The starting design is a 70-residue minibinder set against the effector-associated constant component EACC1 from Streptomyces. All structures and outcomes here are computed, not measured.

Target sequence: MDIGGAVATAEISVLSEAPVADAESLTGWLTGESELVGRVGRTGLPPGPGELGSVLDTVTVALGTGGTITALIASLRTWLAHPRRSDIRLKVRREGGPTVEIDGKRVKRADVEKMLRLALEEDQEQHQDPGTGE

Starting design: SAERMRRARERMEREREELARELGVDPDDLSFLLVDFGDEVVGIPYLKSEDMDAVIRRAREERRRLRAAQ

Predicted structure:
């Protein structure tokens, strides 16, 4: 299922022994956020010929506004703080902007927030000094 | 593209164990920031203890270096 109408898309994979089951769990977790309802989906490789089931191991989130970004950051922070949490791979893609991916075993909340800002505010990094101007 | 990011990720995953051995750290403690700027794909290894703002600046610096080498 593709996320339509989004300014950007986050793709989240749980790096664990059971990535499909963990993706389902994360999907349910994220859908509990009111600002994310209707924006959370799943993706991955469809089953191949004779395939042993779907490989929907990736959660997708449509990031349409700053509220959705804030909600995603907050929800992931809580998920990652749980004792059973697993490492994640987070990829953010925006049309006309960079694609950013954190591929680590120990993704921190602050890292998620900053990587999202990189992917979504690349030109704003250049606006840190408006005196530079044109 | 998605394909350039996948190849970069796979290469960084292979390098993860080698880099961890060289640095004397657990491979699970080594993370990567991957950025596809469109013109360049940059991968920056980092430790959880490092400030992500610094890691991002290294990615932007590396992009500039790669662009200048063209």
């Amino acid at each position: 299922m593709d996320i339509g109408g989004a300014v950007a898309t986050a793709e989240i994979s749980v790096l664990s022994e059971a990535p499909v089951a963990d993706a389902e769990s994360l999907t349910g977790w994220l859908t509990g956020e009111s600002e994310l309802v209707g924006r959370v989906g799943r993706t991955g490789l469809p089953p191949g010929p004779g395939e042993l089931g779907s490989v929907l191991d990736t959660v997708t989130v449509a990031l349409g506004t700053g509220g959705t970004i804030t909600a995603l950051i907050a929800s992931l922070r809580t998920w990652l703080a749980h004792p059973r949490r697993s490492d994640i791979r987070l990829k953010v893609r925006r049309e006309g902007g960079p694609t950013v991916e954190i591929d680590g075993k120990r993704v921190k909340r602050a890292d998620v927030e900053k990587m999202l800002r990189l992917a979504l505010e690349e030109d704003q990094e250049q606006h840190q000094d408006p005196g530079t101007g044109e | 593209s998605a394909e350039r990011m996948r190849r970069a990720r796979e290469r960084m995953e292979r390098e993860r164990e080698e880099l961890a051995r060289e640095l004397g750290v657990d491979p699970d403690d080594l993370s990567f920031l991957l950025v596809d700027f469109g013109d360049e794909v940059v991968g920056i290894p980092y430790l959880k203890s490092e400030d992500m703002d610094a890691v991002i600046r290294r990615a932007r610096e590396e992009r500039r270096r790669l662009r200048a080498a063209q």

The binder's first strand pairs with a target strand, with backbone hydrogen bonds from Phe32, Leu34 and Asp36 to target Asp103, Glu101 and Thr99. On the binder's first helix, Met5 rests against target Thr99 and Glu101, and Arg9 forms a salt bridge with Glu101. On its second helix, Met52, Asp53 and Ile56 gather around target Lys114. Each mutant is built on and compared with the reference, the best design so far.

After tyrosine 46 to glutamate, does the binder bind more or less avidly?

Result: Less avidly, the prediction suggests. Tyr46, on the binder's second strand, grazes target Ile102, while the mutant cannot be placed reliably. A charge may be unwelcome beside this hydrophobic patch.

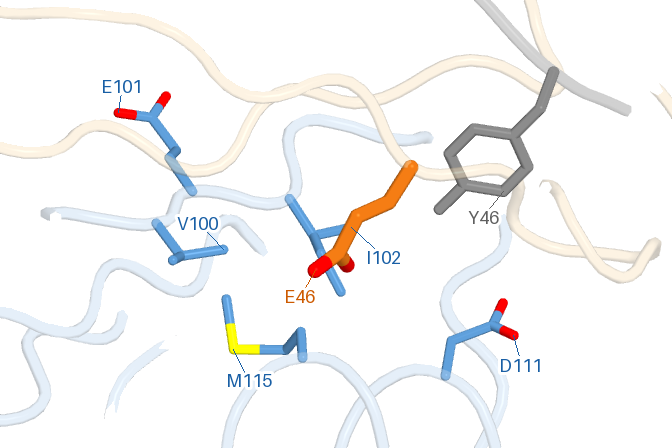
Tyrosine 46 to glutamate near target Ile102, Asp111 and Met115, with the old side chain gray, the new one orange and target residues blue. In every panel, a dashed line is a polar contact in that particular model; some don't hold up in repeat predictions, and the text doesn't count them.

How would you characterise the impact of leucine 47 to arginine on the bound state?

Result: The modelled bound state is greatly stabilised, and this mutant becomes the reference. Neither side chain at this second-strand position keeps contact with the target. Binder Ser31 gains a hydrogen bond to the backbone of target Arg106, but the contacts do not readily explain so large a gain.

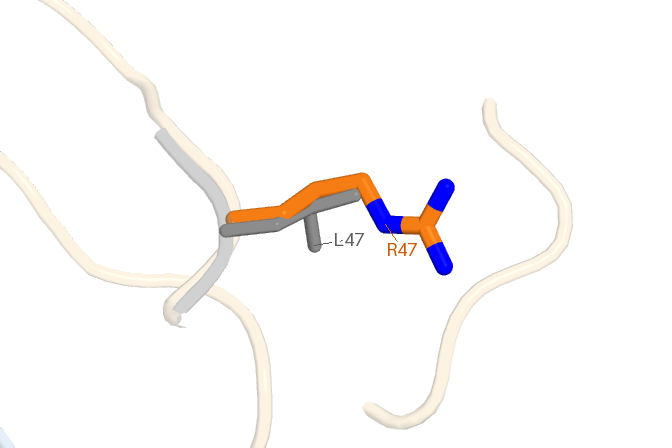
Leucine 47 to arginine, with no target residue close enough to draw.

Does alanine 54 to glutamate improve binding, or is it a liability?

Result: Neither; it is predicted to be neutral and is not kept. This second-helix position stays clear of the target with either residue.

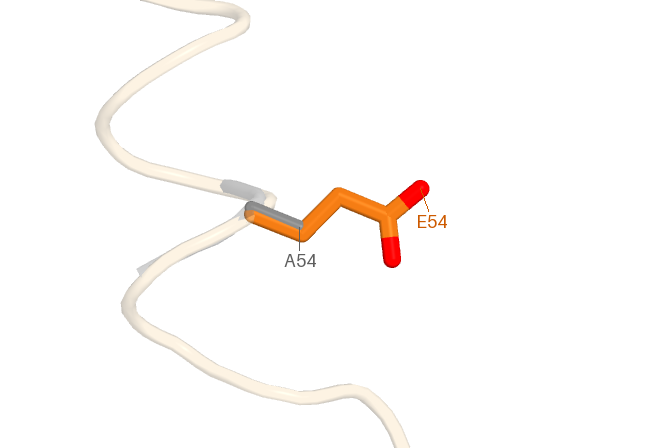
Alanine 54 to glutamate, with no target residue nearby.

Does alanine 68 to arginine hurt binding?

Result: No, computed binding is essentially unchanged, and the reference stands. Neither residue engages the target from the end of the second helix.

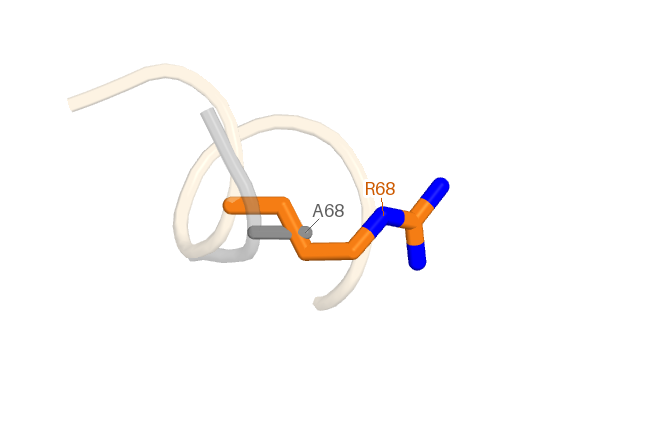
Alanine 68 to arginine, with no target residue in view.

What happens to binding when the binder carries glutamate 17 to aspartate?

Result: Predicted binding stays about level, so the substitution is dropped. Neither acid holds the target from this first-helix site. Binder Glu13 no longer sits near the like charge of target Asp103, to no evident benefit.

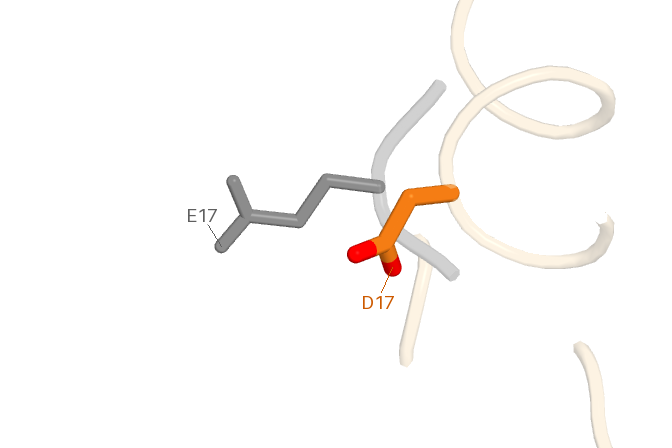
Glutamate 17 to aspartate, with no target residue in range.

Does the phenylalanine 37 to methionine mutant outperform the reference?

Result: No, it is predicted to underperform badly. Phe37, in a binder loop, brushes target Pro98, and methionine does not. Binder Val35 also leaves target Val100, and binder Ser31 loses its hydrogen bond, so the ring may help position the preceding strand.

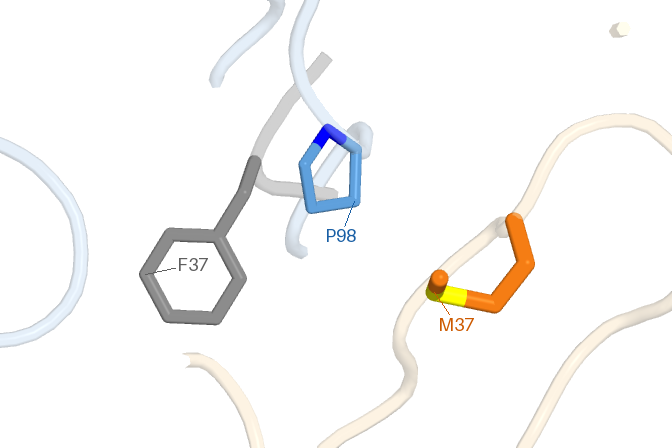
Phenylalanine 37 to methionine beside target Pro98.

After methionine 5 to valine, leucine 33 to methionine and tyrosine 46 to leucine, is binding more or less avid?

Result: Far less avid, by prediction. In the reference, binder Met5 lies against target Thr99 and Glu101, while the strand residues Leu33 and Tyr46 both meet target Met115. The mutant has no dependable placement. Disturbed packing is a plausible cause, though no single substitution can be blamed.

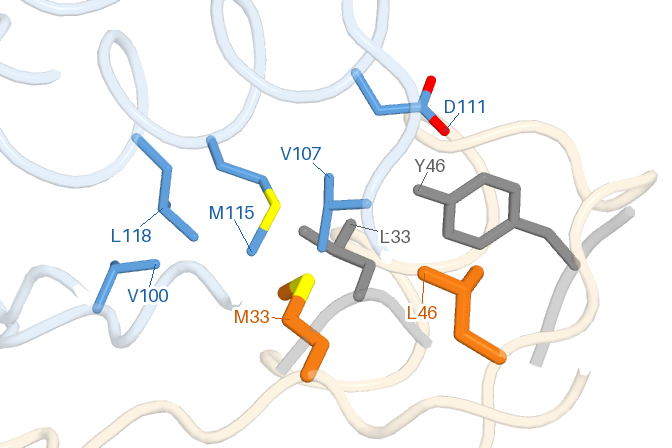
Leucine 33 to methionine and tyrosine 46 to leucine among target Val100, Val107, Met115 and Leu118.

What is the impact on the bound state of leucine 34 to alanine, phenylalanine 37 to valine and lysine 48 to glutamate?

Result: The computed bound state is strongly destabilised, and its geometry is uncertain. The substitutions replace binder side chains that touch target Glu101, Pro98 and Arg106, respectively. Losing Phe37 may contribute, given the methionine mutant, but the effects cannot be separated.

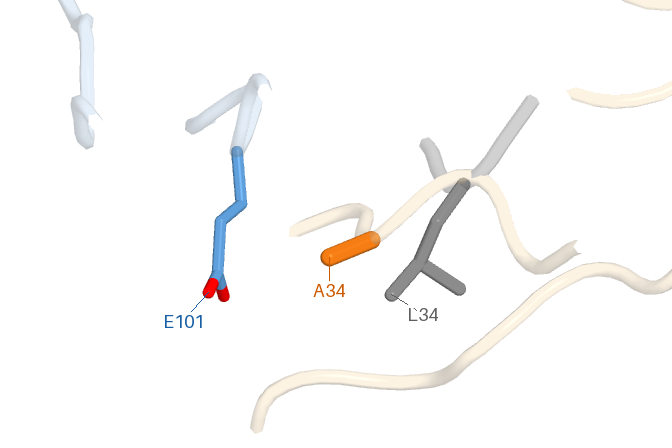
Leucine 34 to alanine beside target Glu101.

Does methionine 5 to phenylalanine improve binding, or is it a liability?

Result: It is predicted to be a serious liability. The ring keeps target Thr99 and Glu101 and also reaches Lys91 and Val100, yet binder Asp51 loses its salt bridge to target Lys114. The rigid ring may fit less well than flexible methionine despite touching more.

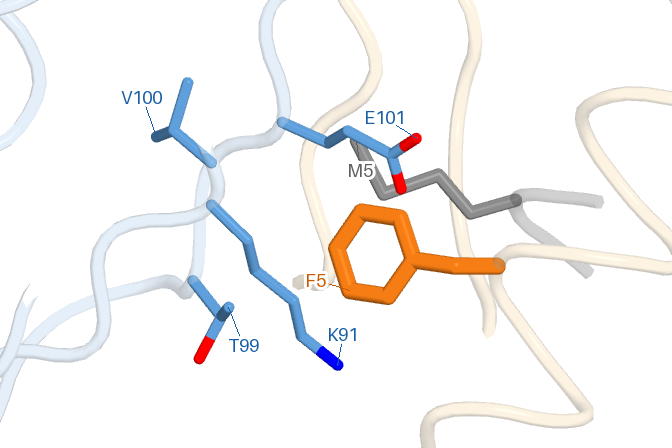
Methionine 5 to phenylalanine against target Lys91, Thr99, Val100 and Glu101.

Do methionine 5 to glutamine, arginine 60 to tryptophan and arginine 63 to glutamate hurt binding?

Result: Yes, predicted binding suffers greatly. Binder Gln5 trades packing for a hydrogen bond to target Lys91. On the second helix, Trp60 meets target Leu118 in place of a salt bridge to Asp123, and Glu63 gives up a faint contact with target Gln126. The binder shifts and its Tyr46 leaves target Met115, so the new contacts apparently fail to repay the losses.

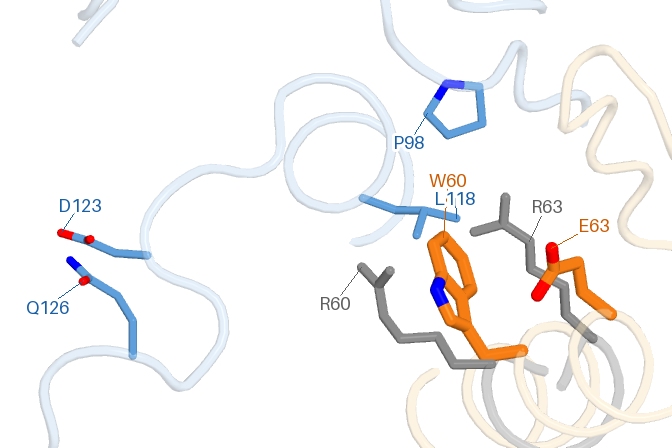
Arginine 60 to tryptophan and arginine 63 to glutamate with target Leu118, Asp123 and Gln126.

What happens to binding with lysine 48 to aspartate?

Result: It is expected to stay level, and the reference keeps Lys48. This loop position stops leaning on target Arg106 but retains its backbone hydrogen bond to target Lys108. That bond needs no particular side chain, which may be why charge reversal is tolerated.

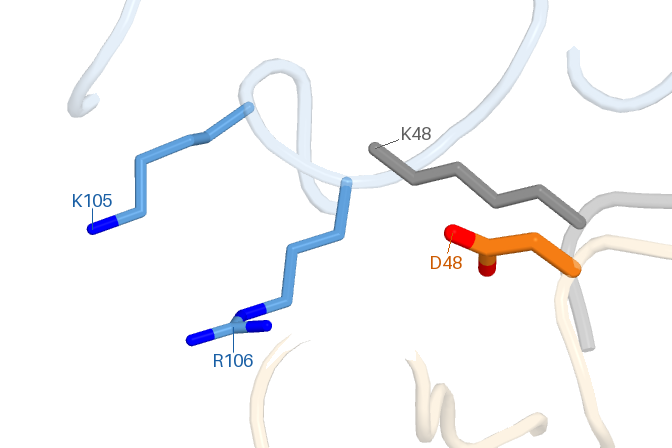
Lysine 48 to aspartate near target Lys105 and Arg106.

Does the mutant with leucine 34 to glutamate, aspartate 53 to asparagine and arginine 67 to valine outperform the reference?

Result: No, its computed binding is far poorer, with no trustworthy pose. Binder Glu34 would put an acid beside target Glu101, and Asn53 would forfeit the salt bridge to target Lys114. Either could matter, while binder Arg67 has no lasting contact to lose.

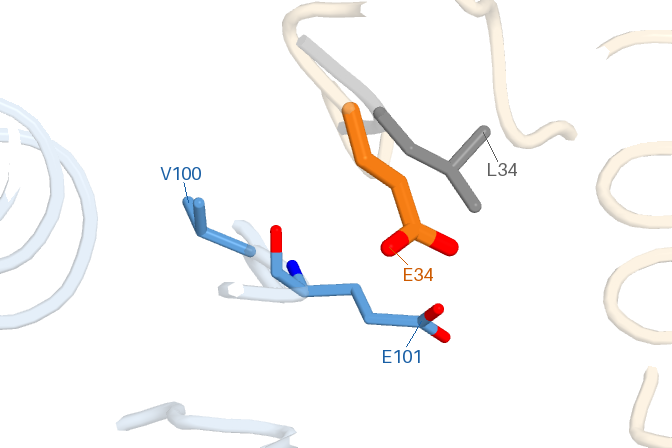
Leucine 34 to glutamate beside target Val100 and Glu101.

After glutamate 13 to arginine, does the binder bind more or less avidly?

Result: Much less avidly, as modelled. In the reference, Glu13 on the first helix sits near target Asp103 but forms a salt bridge with target Arg106. Arginine pairs with Asp103 instead, lying near the positive target Arg89. The binder moves, and its Arg16 and Ser31 lose Arg106. Relieving one repulsion seems to cost a more useful attraction.

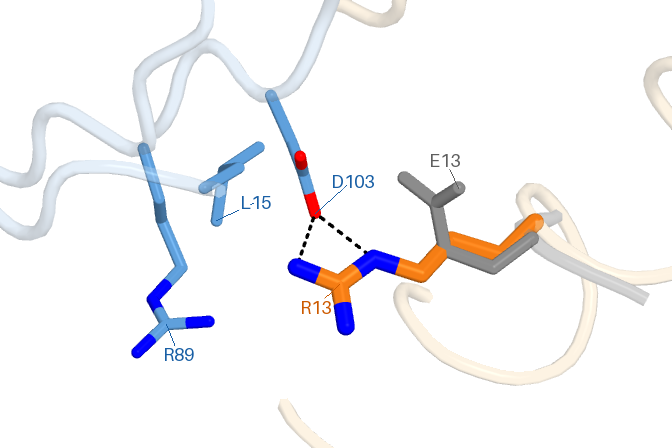
Glutamate 13 to arginine with target Leu15, Arg89 and Asp103.

How do glutamate 15 to arginine, glutamate 17 to aspartate and serine 31 to glycine affect the bound state?

Result: The predicted bound state is about as stable, and none is kept. Both first-helix positions remain off the interface. Binder Gly31 loses the hydrogen bond to target Arg106, and Tyr46 parts from target Met115, suggesting that neither contact is essential here.

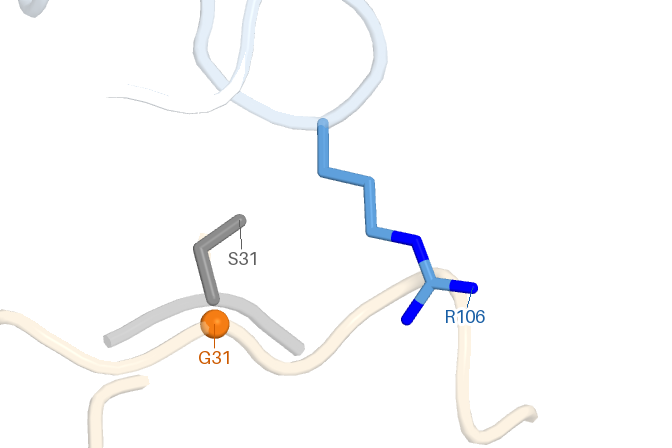
Serine 31 to glycine beside target Arg106.

Do glutamate 13 to arginine, glutamate 18 to arginine and lysine 48 to tyrosine improve binding, or are they a liability?

Result: They are a heavy liability in the prediction. Binder Arg13 again pairs with target Asp103, the pose changes, and binder Arg16 and Ser31 release target Arg106. Binder Tyr48 lies against target Arg106 and Lys108, while Arg18 finds no partner. The pattern echoes Arg13 alone, making it the likeliest cause.

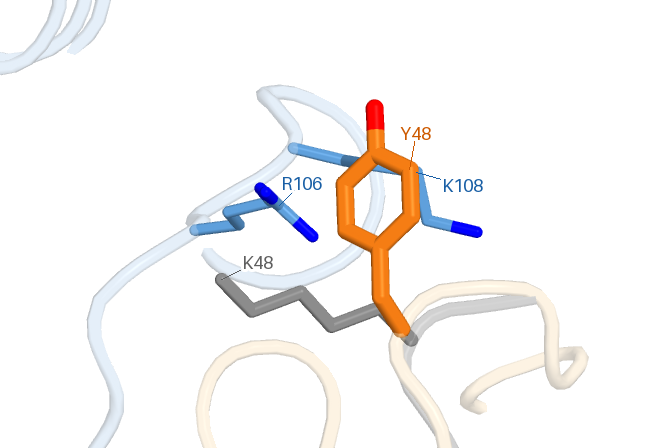
Lysine 48 to tyrosine with target Arg106 and Lys108.

Do phenylalanine 37 to tryptophan, methionine 52 to valine and arginine 63 to lysine hurt binding?

Result: Yes, they hurt modelled binding. Binder Trp37 sits more fully against target Pro98, but the shorter Val52 loses target Met115 while keeping Asp111 and Lys114. Binder Lys63 drops the light touch on target Gln126. The lost reach to Met115 may matter, though it is not tested alone.

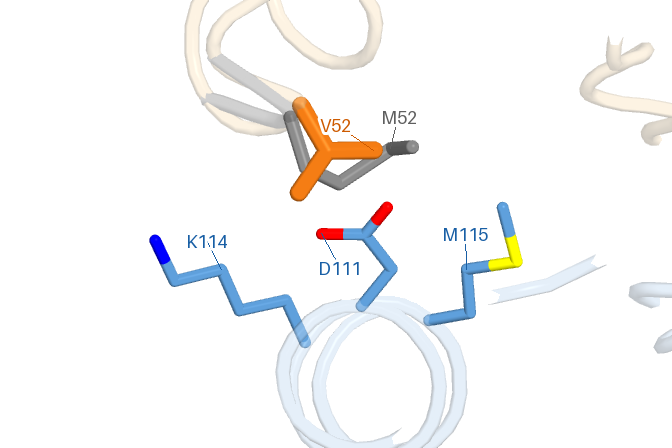
Methionine 52 to valine against target Asp111, Lys114 and Met115.

What happens to binding when the binder carries arginine 9 to histidine, glutamate 15 to arginine and phenylalanine 32 to glycine?

Result: Predicted binding improves, and this mutant becomes the reference. Binder Arg9 pairs with target Glu101 but crowds the like charge of target Arg89, whereas the largely neutral histidine hydrogen bonds to both. Binder Arg15 stays off the interface, and Gly32 skims target Met115, where Phe32 in the previous reference has no stable contact. Binder Tyr46 gains a hydrogen bond to target Asp111, while Met5 loses target Thr99 and Asp51 its bridge to target Lys114. Reduced repulsion may help, but the credit belongs to the set.

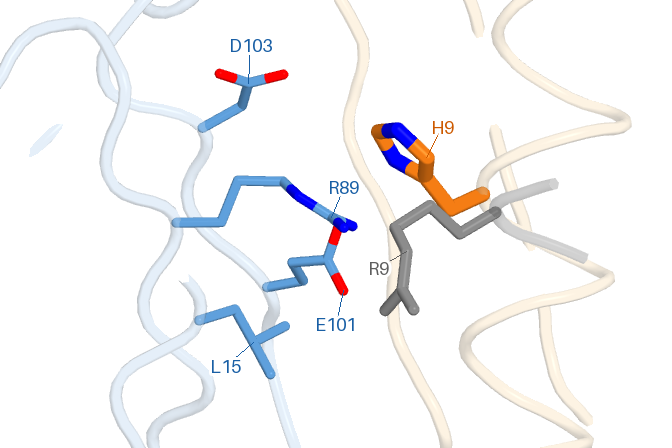
Arginine 9 to histidine with target Arg89, Glu101 and Asp103.

Does the mutant with glutamate 13 to arginine, lysine 48 to arginine and arginine 60 to isoleucine outperform the reference?

Result: No, it is expected to underperform. Binder Arg13 loses the salt bridge to target Arg106, Arg48 brings positive charge near that same residue, and Ile60 gives up slight contacts with target Leu118 and Glu125. As the binder shifts, Gly32 gains backbone bonding to target Asp103, but His9 leaves target Arg89. A poorer charge match around Arg106 may contribute.

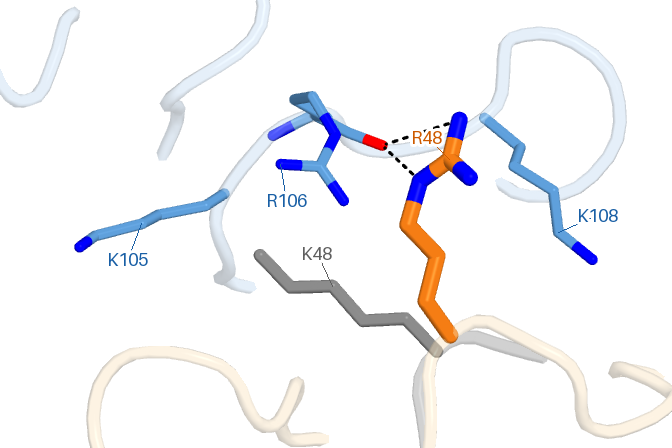
Lysine 48 to arginine near target Lys105, Arg106 and Lys108.

After serine 31 to aspartate, does the binder bind more or less avidly?

Result: Less avidly, according to the computation. This first-strand position still touches target Arg106 and adds Val107, but loses its hydrogen bond and places an acid near target Asp111. Since the mutant carrying Gly31 tolerates losing that bond, repulsion is the likelier explanation.

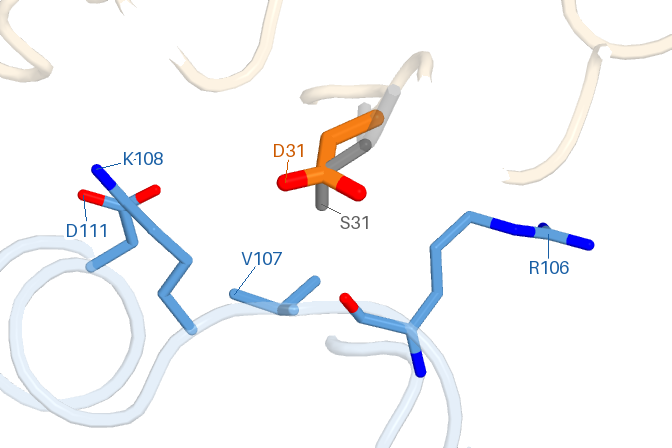
Serine 31 to aspartate with target Arg106, Val107 and Asp111.

The best design overall carries leucine 47 to arginine, arginine 9 to histidine, glutamate 15 to arginine and phenylalanine 32 to glycine. It is predicted to bind far better than the start, with a confidently modelled interface.

Final design: SAERMRRAHERMERRREELARELGVDPDDLSGLLVDFGDEVVGIPYRKSEDMDAVIRRAREERRRLRAAQ

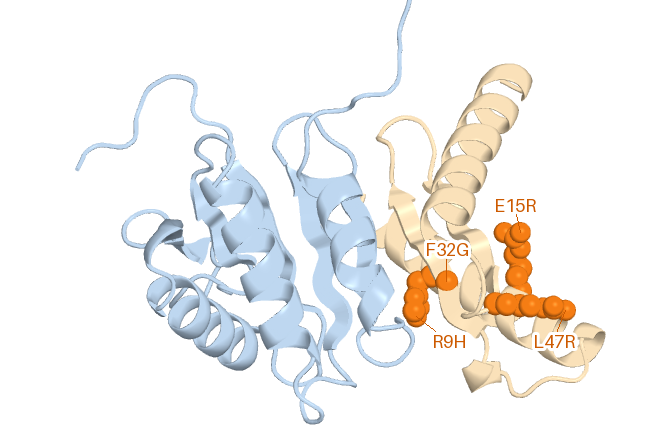
The whole final complex, with the target pale blue, the binder pale orange and side chains that differ from the start as orange spheres.

For this target, the predictions favor a binder strand paired through Leu34 and Asp36 with target Glu101 and Thr99. Beside it, the binder's hydrophobic Leu33, Met52 and Ile56 cover the target helix around Lys114, Met115 and Leu118, while Asp53 supplies a salt bridge. Single substitutions support keeping the binder's flexible Met5, aromatic Phe37 and Tyr46, and acidic Glu13 facing target Arg106. They also favor arginine at binder position 47, although it makes no direct contact. Histidine at position 9 appears to suit target Arg89 and Glu101, but is supported only together with binder Arg15 and Gly32.

The predictions tolerate the substitutions tried alone at binder positions 17, 48, 54 and 68. They disfavor arginine at 13, acids at 31 and 46, phenylalanine at 5 and methionine at 37, even when the new side chain adds a contact of its own.